The target is PTS lactose/cellobiose transporter subunit IIA, from Actinomycetes.

Target sequence: MSTTPSQAPNDEAMKIIINAGKGRTDTYAALSAVAEGDFRRAGELLESADKSVSEAHVVHTDRIQQEASGEPTAYSMLFTHAEDTLMTAYGELRLVRKMLPIFENYETRLRALEEREVAQP

Starting antibody Fv, numbered sequentially along each chain: VH: QVQLQQSGAEVKKPGESLKISCEASGYTFTDYWIGWVRQMPGKGLEWMGIIKPRTGSIRYSPPFQGQVTITADRSITTAYLEWSSLKASDTAMYYCARGPRYRILSPLYPWGQGTLVTVSS VL: DIQMTQSPDSLAVSLGERATINCESSQTLFDKLNKVNDLAWYQQKPGQPPKLLISWASKRFSGVPDRFSGSGSGTSFTLTISSLQAEDVAVYYCQQIYSSPNTFGQGTRLEIK

In silico complex, binder last:
Amino acid sequence: MSTTPSQAPNDEAMKIIINAGKGRTDTYAALSAVAEGDFRRAGELLESADKSVSEAHVVHTDRIQQEASGEPTAYSMLFTHAEDTLMTAYGELRLVRKMLPIFENYETRLRALEEREVAQP
Amino acid sequence: QVQLQQSGAEVKKPGESLKISCEASGYTFTDYWIGWVRQMPGKGLEWMGIIKPRTGSIRYSPPFQGQVTITADRSITTAYLEWSSLKASDTAMYYCARGPRYRILSPLYPWGQGTLVTVSS
Amino acid sequence: DIQMTQSPDSLAVSLGERATINCESSQTLFDKLNKVNDLAWYQQKPGQPPKLLISWASKRFSGVPDRFSGSGSGTSFTLTISSLQAEDVAVYYCQQIYSSPNTFGQGTRLEIK
Repeated sequence: MSTTPSQAPNDEAMKIIINAGKGRTDTYAALSAVAEGDFRRAGELLESADKSVSEAHVVHTDRIQQEASGEPTAYSMLFTHAEDTLMTAYGELRLVRKMLPIFENYETRLRALEEREVAQP
Repeated sequence: QVQLQQSGAEVKKPGESLKISCEASGYTFTDYWIGWVRQMPGKGLEWMGIIKPRTGSIRYSPPFQGQVTITADRSITTAYLEWSSLKASDTAMYYCARGPRYRILSPLYPWGQGTLVTVSS
Repeated sequence: DIQMTQSPDSLAVSLGERATINCESSQTLFDKLNKVNDLAWYQQKPGQPPKLLISWASKRFSGVPDRFSGSGSGTSFTLTISSLQAEDVAVYYCQQIYSSPNTFGQGTRLEIK
């Protein structure tokens, strides 16, 4: 752990922004992989996105617990932006995970059609 | 009838650029992935990469990433494989082959006739 | 990347006899979503491009003679030619279509004994 207490609000905000951003990048890449029918890669990217968003969430949870304990916390527009970024990344990730079974159903149907095209009667 | 017609054999010197072509006919070009496979003299098949003409989505095998450029021109239903600076180790037979309609992970059929590229000092 | 290993590298078989070519992957090729094995077999005759023989481990491509069959699952797959014909002299390749890049085996050269 390499955090410095005197920089906590800006350091926390930057950690959230970076990790949430990585999560969003991987979430969008997972959708692209779904569009290509590459569901294994999509699953790997969503797993990576989960890790990144979870790291950002830990930092956010620590800040909330600090405020709930009555400790003084500095208000920051950067931290507010970081929270918005995290909530957006989290929402996008959960939405893509909910949509995945729909596309998996289409994948199995399309593969069955492709198998008929290569088969000989 | 689905056909992939490749450009003719090439004899080049190291350092020269080259762009070989694969012209598709008999199907809706933009609907299907089209890929490139290298076969070095006396060696097996190497999956180089694949492109979806409708979207421009491209995947390269890692050894080829940054070494060649795969493009497609929808107006003339043609895919391309391009080197900016050939090496003697690029001497090989190069095949194009059609992938599936939407999925990147499918068998390749049909194949072009091949383009022999010879790079010698 | 998934490594694909074929055996043997070269095989000589008498006309009319059975030829067996094996392909092993470094990880499973079973697609739990589609419940198929993501493996293809190709035939490359001298001076010709490869031709698709078998899709999804066991499905013969249109026009492929009945003597060609594919079997196996998981990490181990087999191409069988039940009665070798002269025109079957070729190099045979397996390919995994499970993940990108879709790697090929190194090839198995089949000859007449």

All structures and binding changes described here are a computational model's predictions, not experimental observations.

## Mutant 1

What happens when the starting design takes VH Pro100 to Leu and VL Asn34 to His?

Prediction: Predicted binding is improved. VH Leu100 rests against target Glu114, which proline only grazes. VL His34 keeps asparagine's hydrogen bond to target Glu107 and its contact with Arg111, while adding packing against Glu107. A snugger fit probably helps, and both mutations are carried forward.

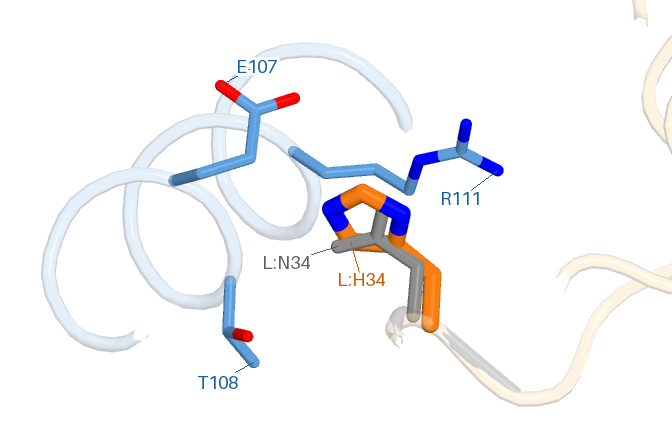
VL Asn34 to His, with the old side chain gray, the new one orange, and target Glu107, Thr108 and Arg111 blue. Each close-up shows one of several predicted models, with close polar atoms joined by dashes; some don't hold up in repeat predictions, and the text doesn't count them.

## Mutant 2

How do VH Arg59 to Gly and VL Tyr98 to Arg affect the best design so far?

Prediction: They greatly reduce predicted binding. The mutant cannot be placed reliably, so any explanation rests on the old contacts. Glycine cannot form VH Arg59's salt bridges to target Glu36 and Asp38. VL Tyr98 lies against target Arg40, where another arginine could be repelled.

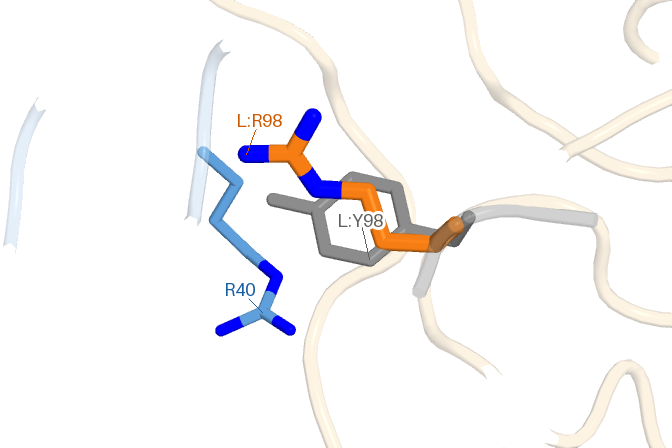
VL Tyr98 to Arg, beside target Arg40.

## Mutant 3

What follows from VH Leu105 to Ala with VL Tyr98 to Glu?

Prediction: Binding is predicted to be reduced, and the bound arrangement is uncertain. The original leucine sits against target Asp38 and the tyrosine against target Arg40. Glutamate complements arginine in charge, but both replacements offer less surface for packing, which may matter more.

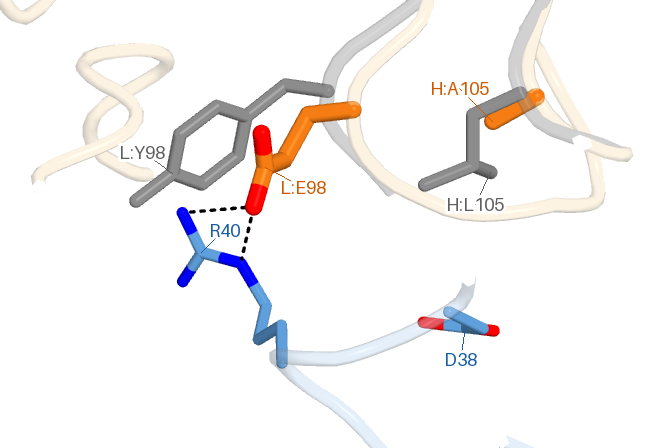
VL Tyr98 to Glu and VH Leu105 to Ala, with target Asp38 and Arg40.

## Mutant 4

How does the design fare with VH Tyr102 to Asn and VL Leu33 to Met?

Prediction: Computed binding is reduced. VL Met33 preserves leucine's contacts with target Phe39, Glu104 and Glu107. VH Asn102, however, loses tyrosine's packing against target Leu110 and Glu114 and its backbone hydrogen bond to Glu114. Neighboring VH Leu100 and Arg103 also lose packing, suggesting that the ring helps seat the whole loop.

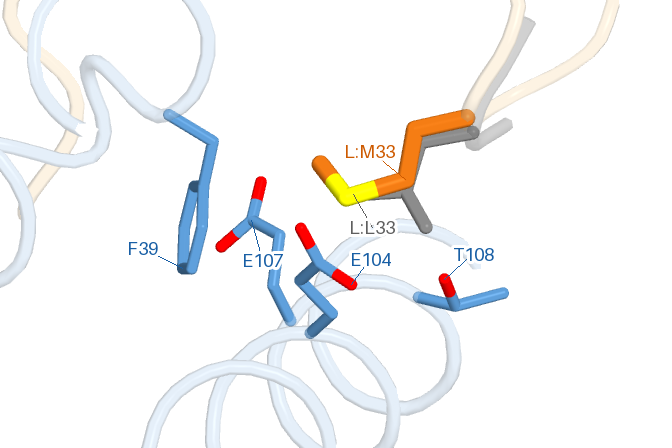
VL Leu33 to Met, among target Phe39, Glu104, Glu107 and Thr108.

## Mutant 5

What is the effect of VL Lys59 to Thr and VL Phe61 to Ala?

Prediction: The pair improves predicted binding. VL Thr59 replaces a salt bridge to target Glu115 with a hydrogen bond, and VL Ala61 gives up most of phenylalanine's contact with target Val118. These changes do not readily explain the gain. Both mutations join the best design so far.

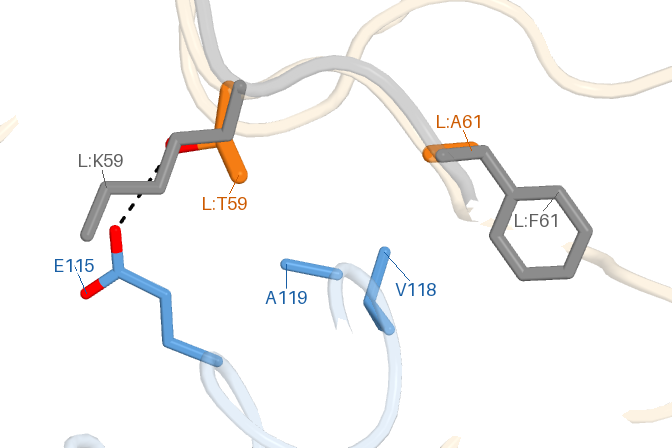
VL Lys59 to Thr and Phe61 to Ala, near target Glu115, Val118 and Ala119.

## Mutant 6

What comes of pairing VL Asp31 to Gly with VL Tyr98 to Leu?

Prediction: Modelled binding is reduced. Glycine removes VL Asp31's salt bridge to target Arg40. Leucine still touches that arginine but lacks the backbone hydrogen bond seen with tyrosine. VL Gln27 gains a hydrogen bond to target Arg40, apparently too little to compensate.

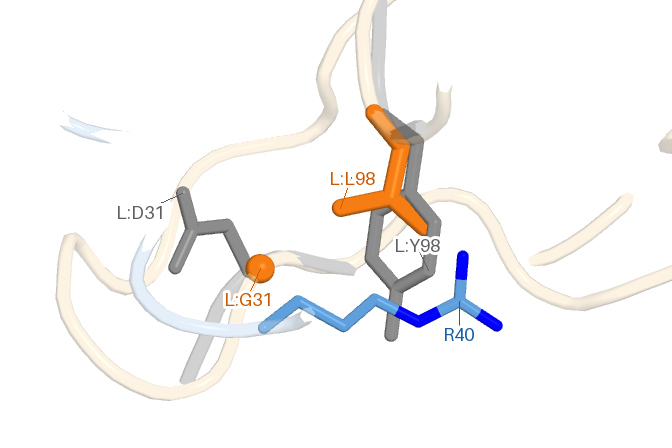
VL Tyr98 to Leu and Asp31 to Gly, around target Arg40.

## Mutant 7

How does binding respond to VH Ile104 to Arg and VL Tyr98 to Asp?

Prediction: A large reduction is predicted, and no dependable structure of the complex emerges. Before mutation, VH Ile104 nestles against target Glu36, their backbones hydrogen bonded, while VL Tyr98 holds target Arg40. The new charges look complementary, but may not substitute for that close fit.

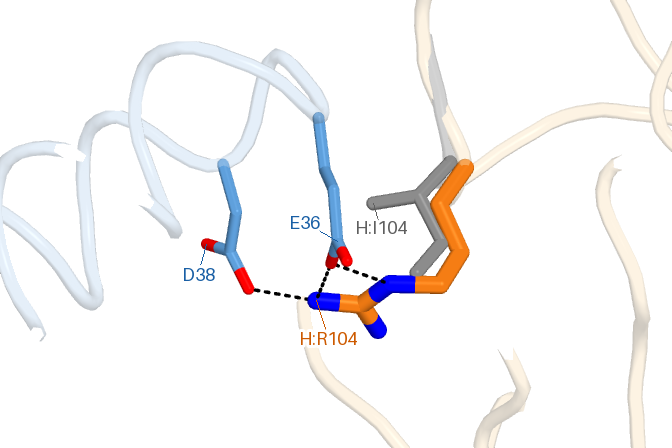
VH Ile104 to Arg, with target Glu36 and Asp38.

## Mutant 8

What do VH Tyr32 to His and VH Arg103 to Lys do together?

Prediction: Predicted binding is sharply reduced. Histidine loses tyrosine's hydrogen bond to target Glu117. Lysine keeps the salt bridges to target Glu107 and Glu114, but packs less widely and drops a backbone hydrogen bond to Glu114. VH Arg101 and Tyr102 lose contacts too, so the cost may come from a wider disturbance of the loop.

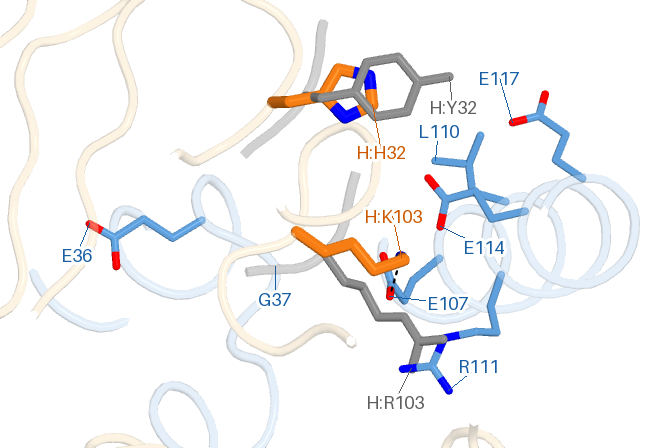
VH Arg103 to Lys and Tyr32 to His, with target residues including Glu107, Glu114 and Glu117.

## Mutant 9

Where do VL Arg60 to Tyr and VL Ser62 to Asp leave the design?

Prediction: Predicted binding is essentially unchanged. Either residue at VL position 60 only brushes target Ala119. VL Asp62 trades serine's hydrogen bonds to the backbone of target Val118 and Gln120 for contact with Pro121, perhaps an even exchange. Neither mutation is kept.

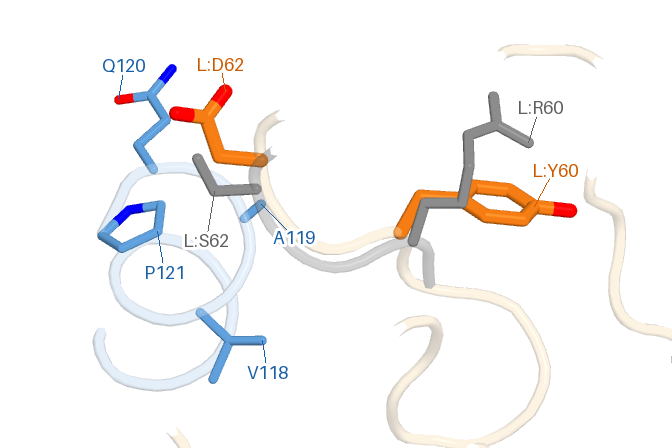
VL Ser62 to Asp and Arg60 to Tyr, alongside target Val118 through Pro121.

## Mutant 10

What results from VH Arg103 to Tyr plus VL Thr59 to Tyr?

Prediction: This mutant has reduced predicted binding. VH Tyr103 lies against target Glu107 and Arg111 and hydrogen bonds to their backbone, but arginine's salt bridges are gone. VL Tyr59 loses threonine's hydrogen bond to target Glu115. The bulky rings may suit these sites poorly, though their effects cannot be separated.

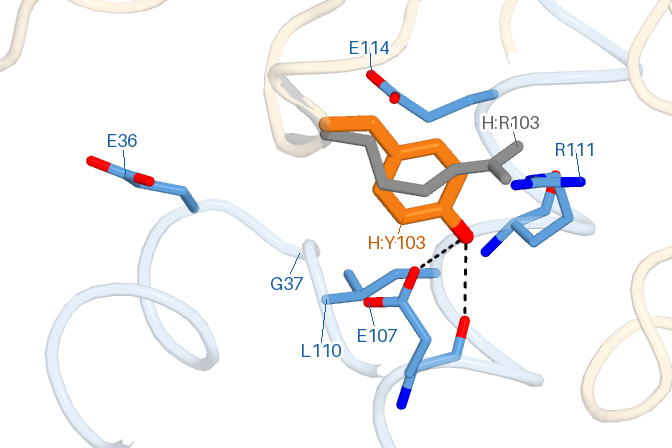
VH Arg103 to Tyr, with target residues including Glu107, Arg111 and Glu114.

## Mutant 11

How do VL Trp56 to Tyr and VL Arg60 to Tyr play out?

Prediction: They reduce computed binding. VL Trp56 spans target Arg111, Glu115 and Val118, whereas the smaller tyrosine misses Val118. VL position 60 still scarcely meets the target. Lost aromatic coverage is a plausible cause, especially as VH Tyr109 also leaves target Val118.

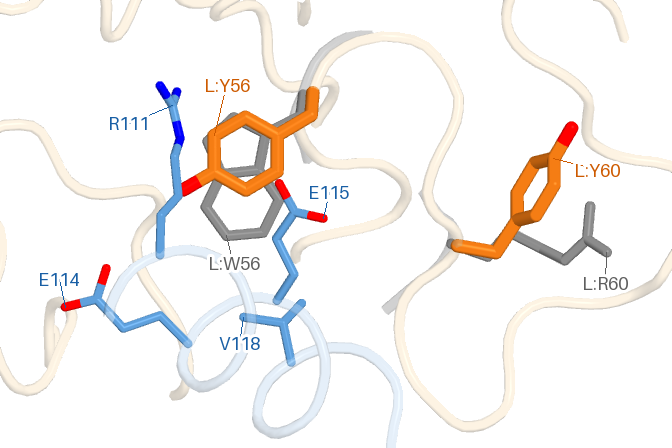
VL Trp56 to Tyr and Arg60 to Tyr, with target Arg111, Glu114, Glu115 and Val118.

## Mutant 12

What happens with VH Arg101 to Asp and VL Ser62 to Tyr?

Prediction: Binding is expected to be greatly reduced, and the mutant's placement is unreliable. VH Arg101 forms a salt bridge with target Glu117, which could repel an aspartate. Tyrosine may also crowd the spot where the small VL Ser62 bonds to the backbone of target Val118 and Gln120.

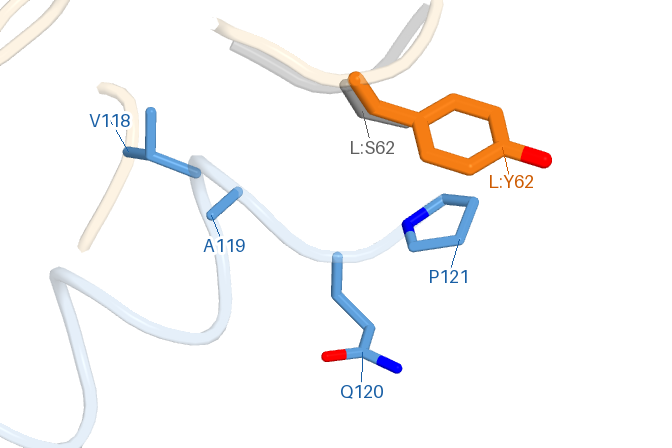
VL Ser62 to Tyr, laid onto the earlier design's pose beside target Val118 through Pro121.

## Mutant 13

What is the outcome of VH Arg101 to Pro with VL Ser99 to Arg?

Prediction: Modelled binding stays about the same. VH Pro101 gives up the salt bridge to target Glu117 and leans on Glu114 instead. VL Arg99 forms a new bridge to target Glu44, where serine merely skims Arg40. Gains and losses may cancel, and the best design so far is retained.

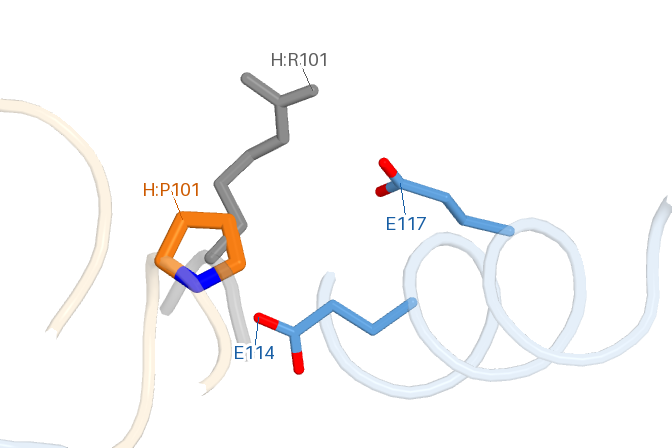
VH Arg101 to Pro, near target Glu114 and Glu117.

## Mutant 14

How does the design respond to VH Arg54 to Leu and VH Arg103 to Ser?

Prediction: Binding is predicted to improve. Neither residue at VH position 54 has a lasting target contact. VH Ser103 makes little contact, surrendering arginine's salt bridges to target Glu107 and Glu114 but also removing a positive charge beside target Arg111. Relief of repulsion or crowding may help, although the contacts alone do not explain the gain. Both mutations are carried forward.

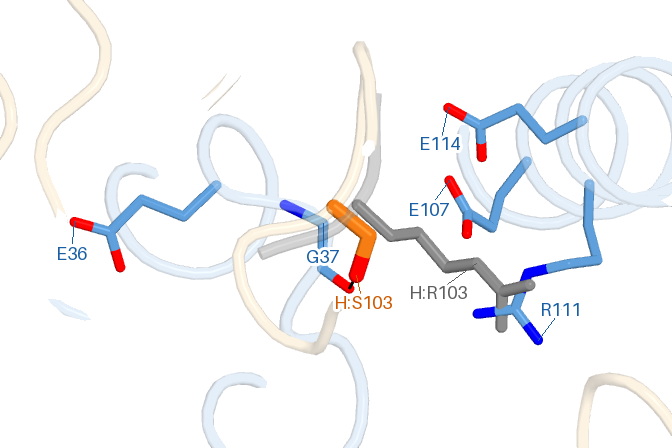
VH Arg103 to Ser, with target Glu36, Gly37, Glu107, Arg111 and Glu114.

## Mutant 15

What follows from VH Ile104 to Pro and VL Tyr98 to Gln?

Prediction: Predicted binding is much reduced. Proline still touches target Glu36, but the hydrogen bond between their backbones disappears, consistent with proline having no amide hydrogen. VH Trp33 also loses contact with that glutamate. VL Gln98 hydrogen bonds to target Arg40 without tyrosine's packing or backbone bond.

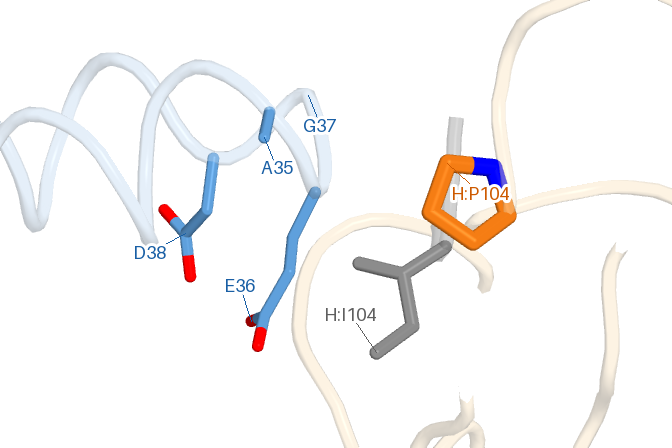
VH Ile104 to Pro, beside target Ala35 through Asp38.

## Mutant 16

What effect do VH Leu100 to Asn and VH Ser103 to Lys have?

Prediction: Together they strongly reduce predicted binding. Asparagine exchanges leucine's packing against target Glu114 for a hydrogen bond. Lysine reaches target Glu107, unlike serine, but returns a positive charge to the vicinity of target Arg111, which loses its salt bridge to VL Asp38. Both repulsion and lost packing could contribute.

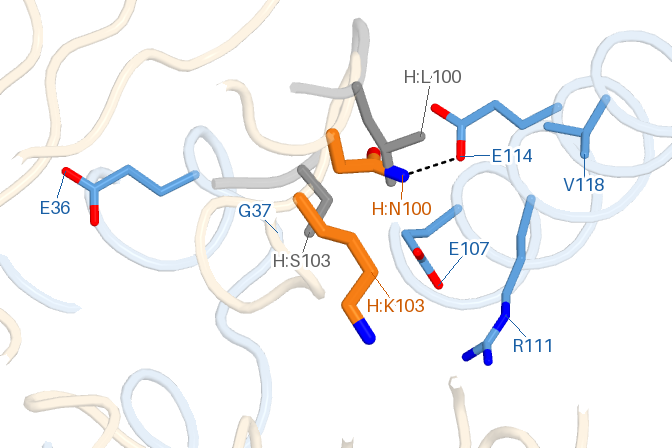
VH Ser103 to Lys and Leu100 to Asn, with target residues including Glu107, Arg111 and Glu114.

## Mutant 17

How does VH Leu105 to Pro with VL Tyr98 to Leu compare with the best design so far?

Prediction: Computed binding is greatly reduced. Proline retains little of VH Leu105's contact with target Asp38. VL Leu98 rests on target Arg40 without tyrosine's hydrogen bonds, and VL Asp31 and Asp38 both lose their salt bridges to it. The hold on this stretch of the target appears to loosen.

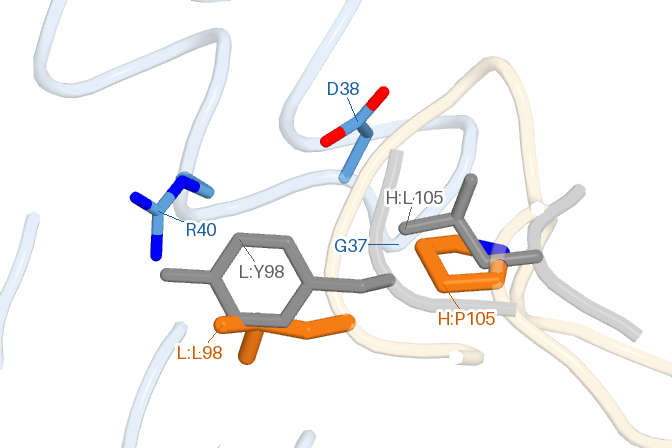
VL Tyr98 to Leu and VH Leu105 to Pro, with target Gly37, Asp38 and Arg40.

## The best design and what the predictions favor

Mutant 14 is the best design overall, with predicted binding greatly improved over the start and an interface modelled with moderate confidence. In VH it carries Arg54 to Leu, Pro100 to Leu and Arg103 to Ser. In VL it carries Asn34 to His, Lys59 to Thr and Phe61 to Ala.

Final sequence: VH: QVQLQQSGAEVKKPGESLKISCEASGYTFTDYWIGWVRQMPGKGLEWMGIIKPLTGSIRYSPPFQGQVTITADRSITTAYLEWSSLKASDTAMYYCARGLRYSILSPLYPWGQGTLVTVSS VL: DIQMTQSPDSLAVSLGERATINCESSQTLFDKLHKVNDLAWYQQKPGQPPKLLISWASTRASGVPDRFSGSGSGTSFTLTISSLQAEDVAVYYCQQIYSSPNTFGQGTRLEIK

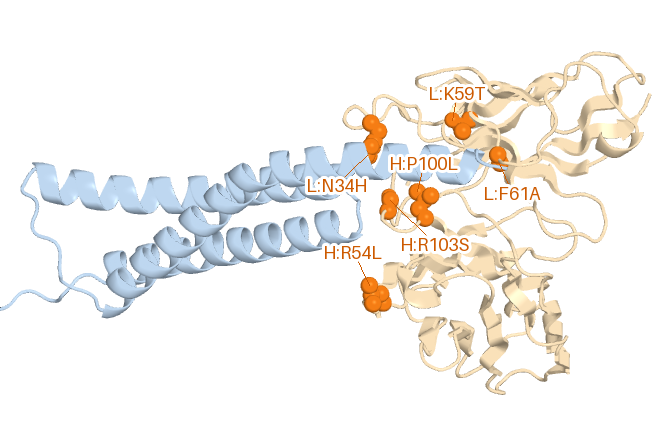
The final complex, with the target pale blue, the binder pale orange, and side chains that differ from the start as orange spheres.

Because the mutations come in pairs, preferences at single positions are inferences. Along target Glu36 to Arg40, the predictions favor close packing supported by complementary charges. VH Ile104 and Leu105 supply nonpolar bulk, with Ile104 also bonding to the target backbone, and VH Arg59 pairs with target Glu36 and Asp38. VL Asp31, Asp38 and Tyr98 surround target Arg40. Every mutant that replaces this tyrosine has reduced predicted binding.

Along the target helix from Glu104 to Val118, the predictions favor nonpolar or aromatic surfaces at VH Leu100 and Tyr102 and at VL Leu33, His34 and Trp56, with VH Tyr32 hydrogen bonding to target Glu117. Small residues suffice at VH position 103 and VL positions 59 and 61, so a salt bridge is not always worth preserving.

The predictions disfavor combinations that put proline at VH position 104 or 105, lysine at VH position 103 near target Arg111, or aspartate at VH position 101 near target Glu117, as well as those that shrink the aromatic side chains of VH Tyr102 or VL Trp56.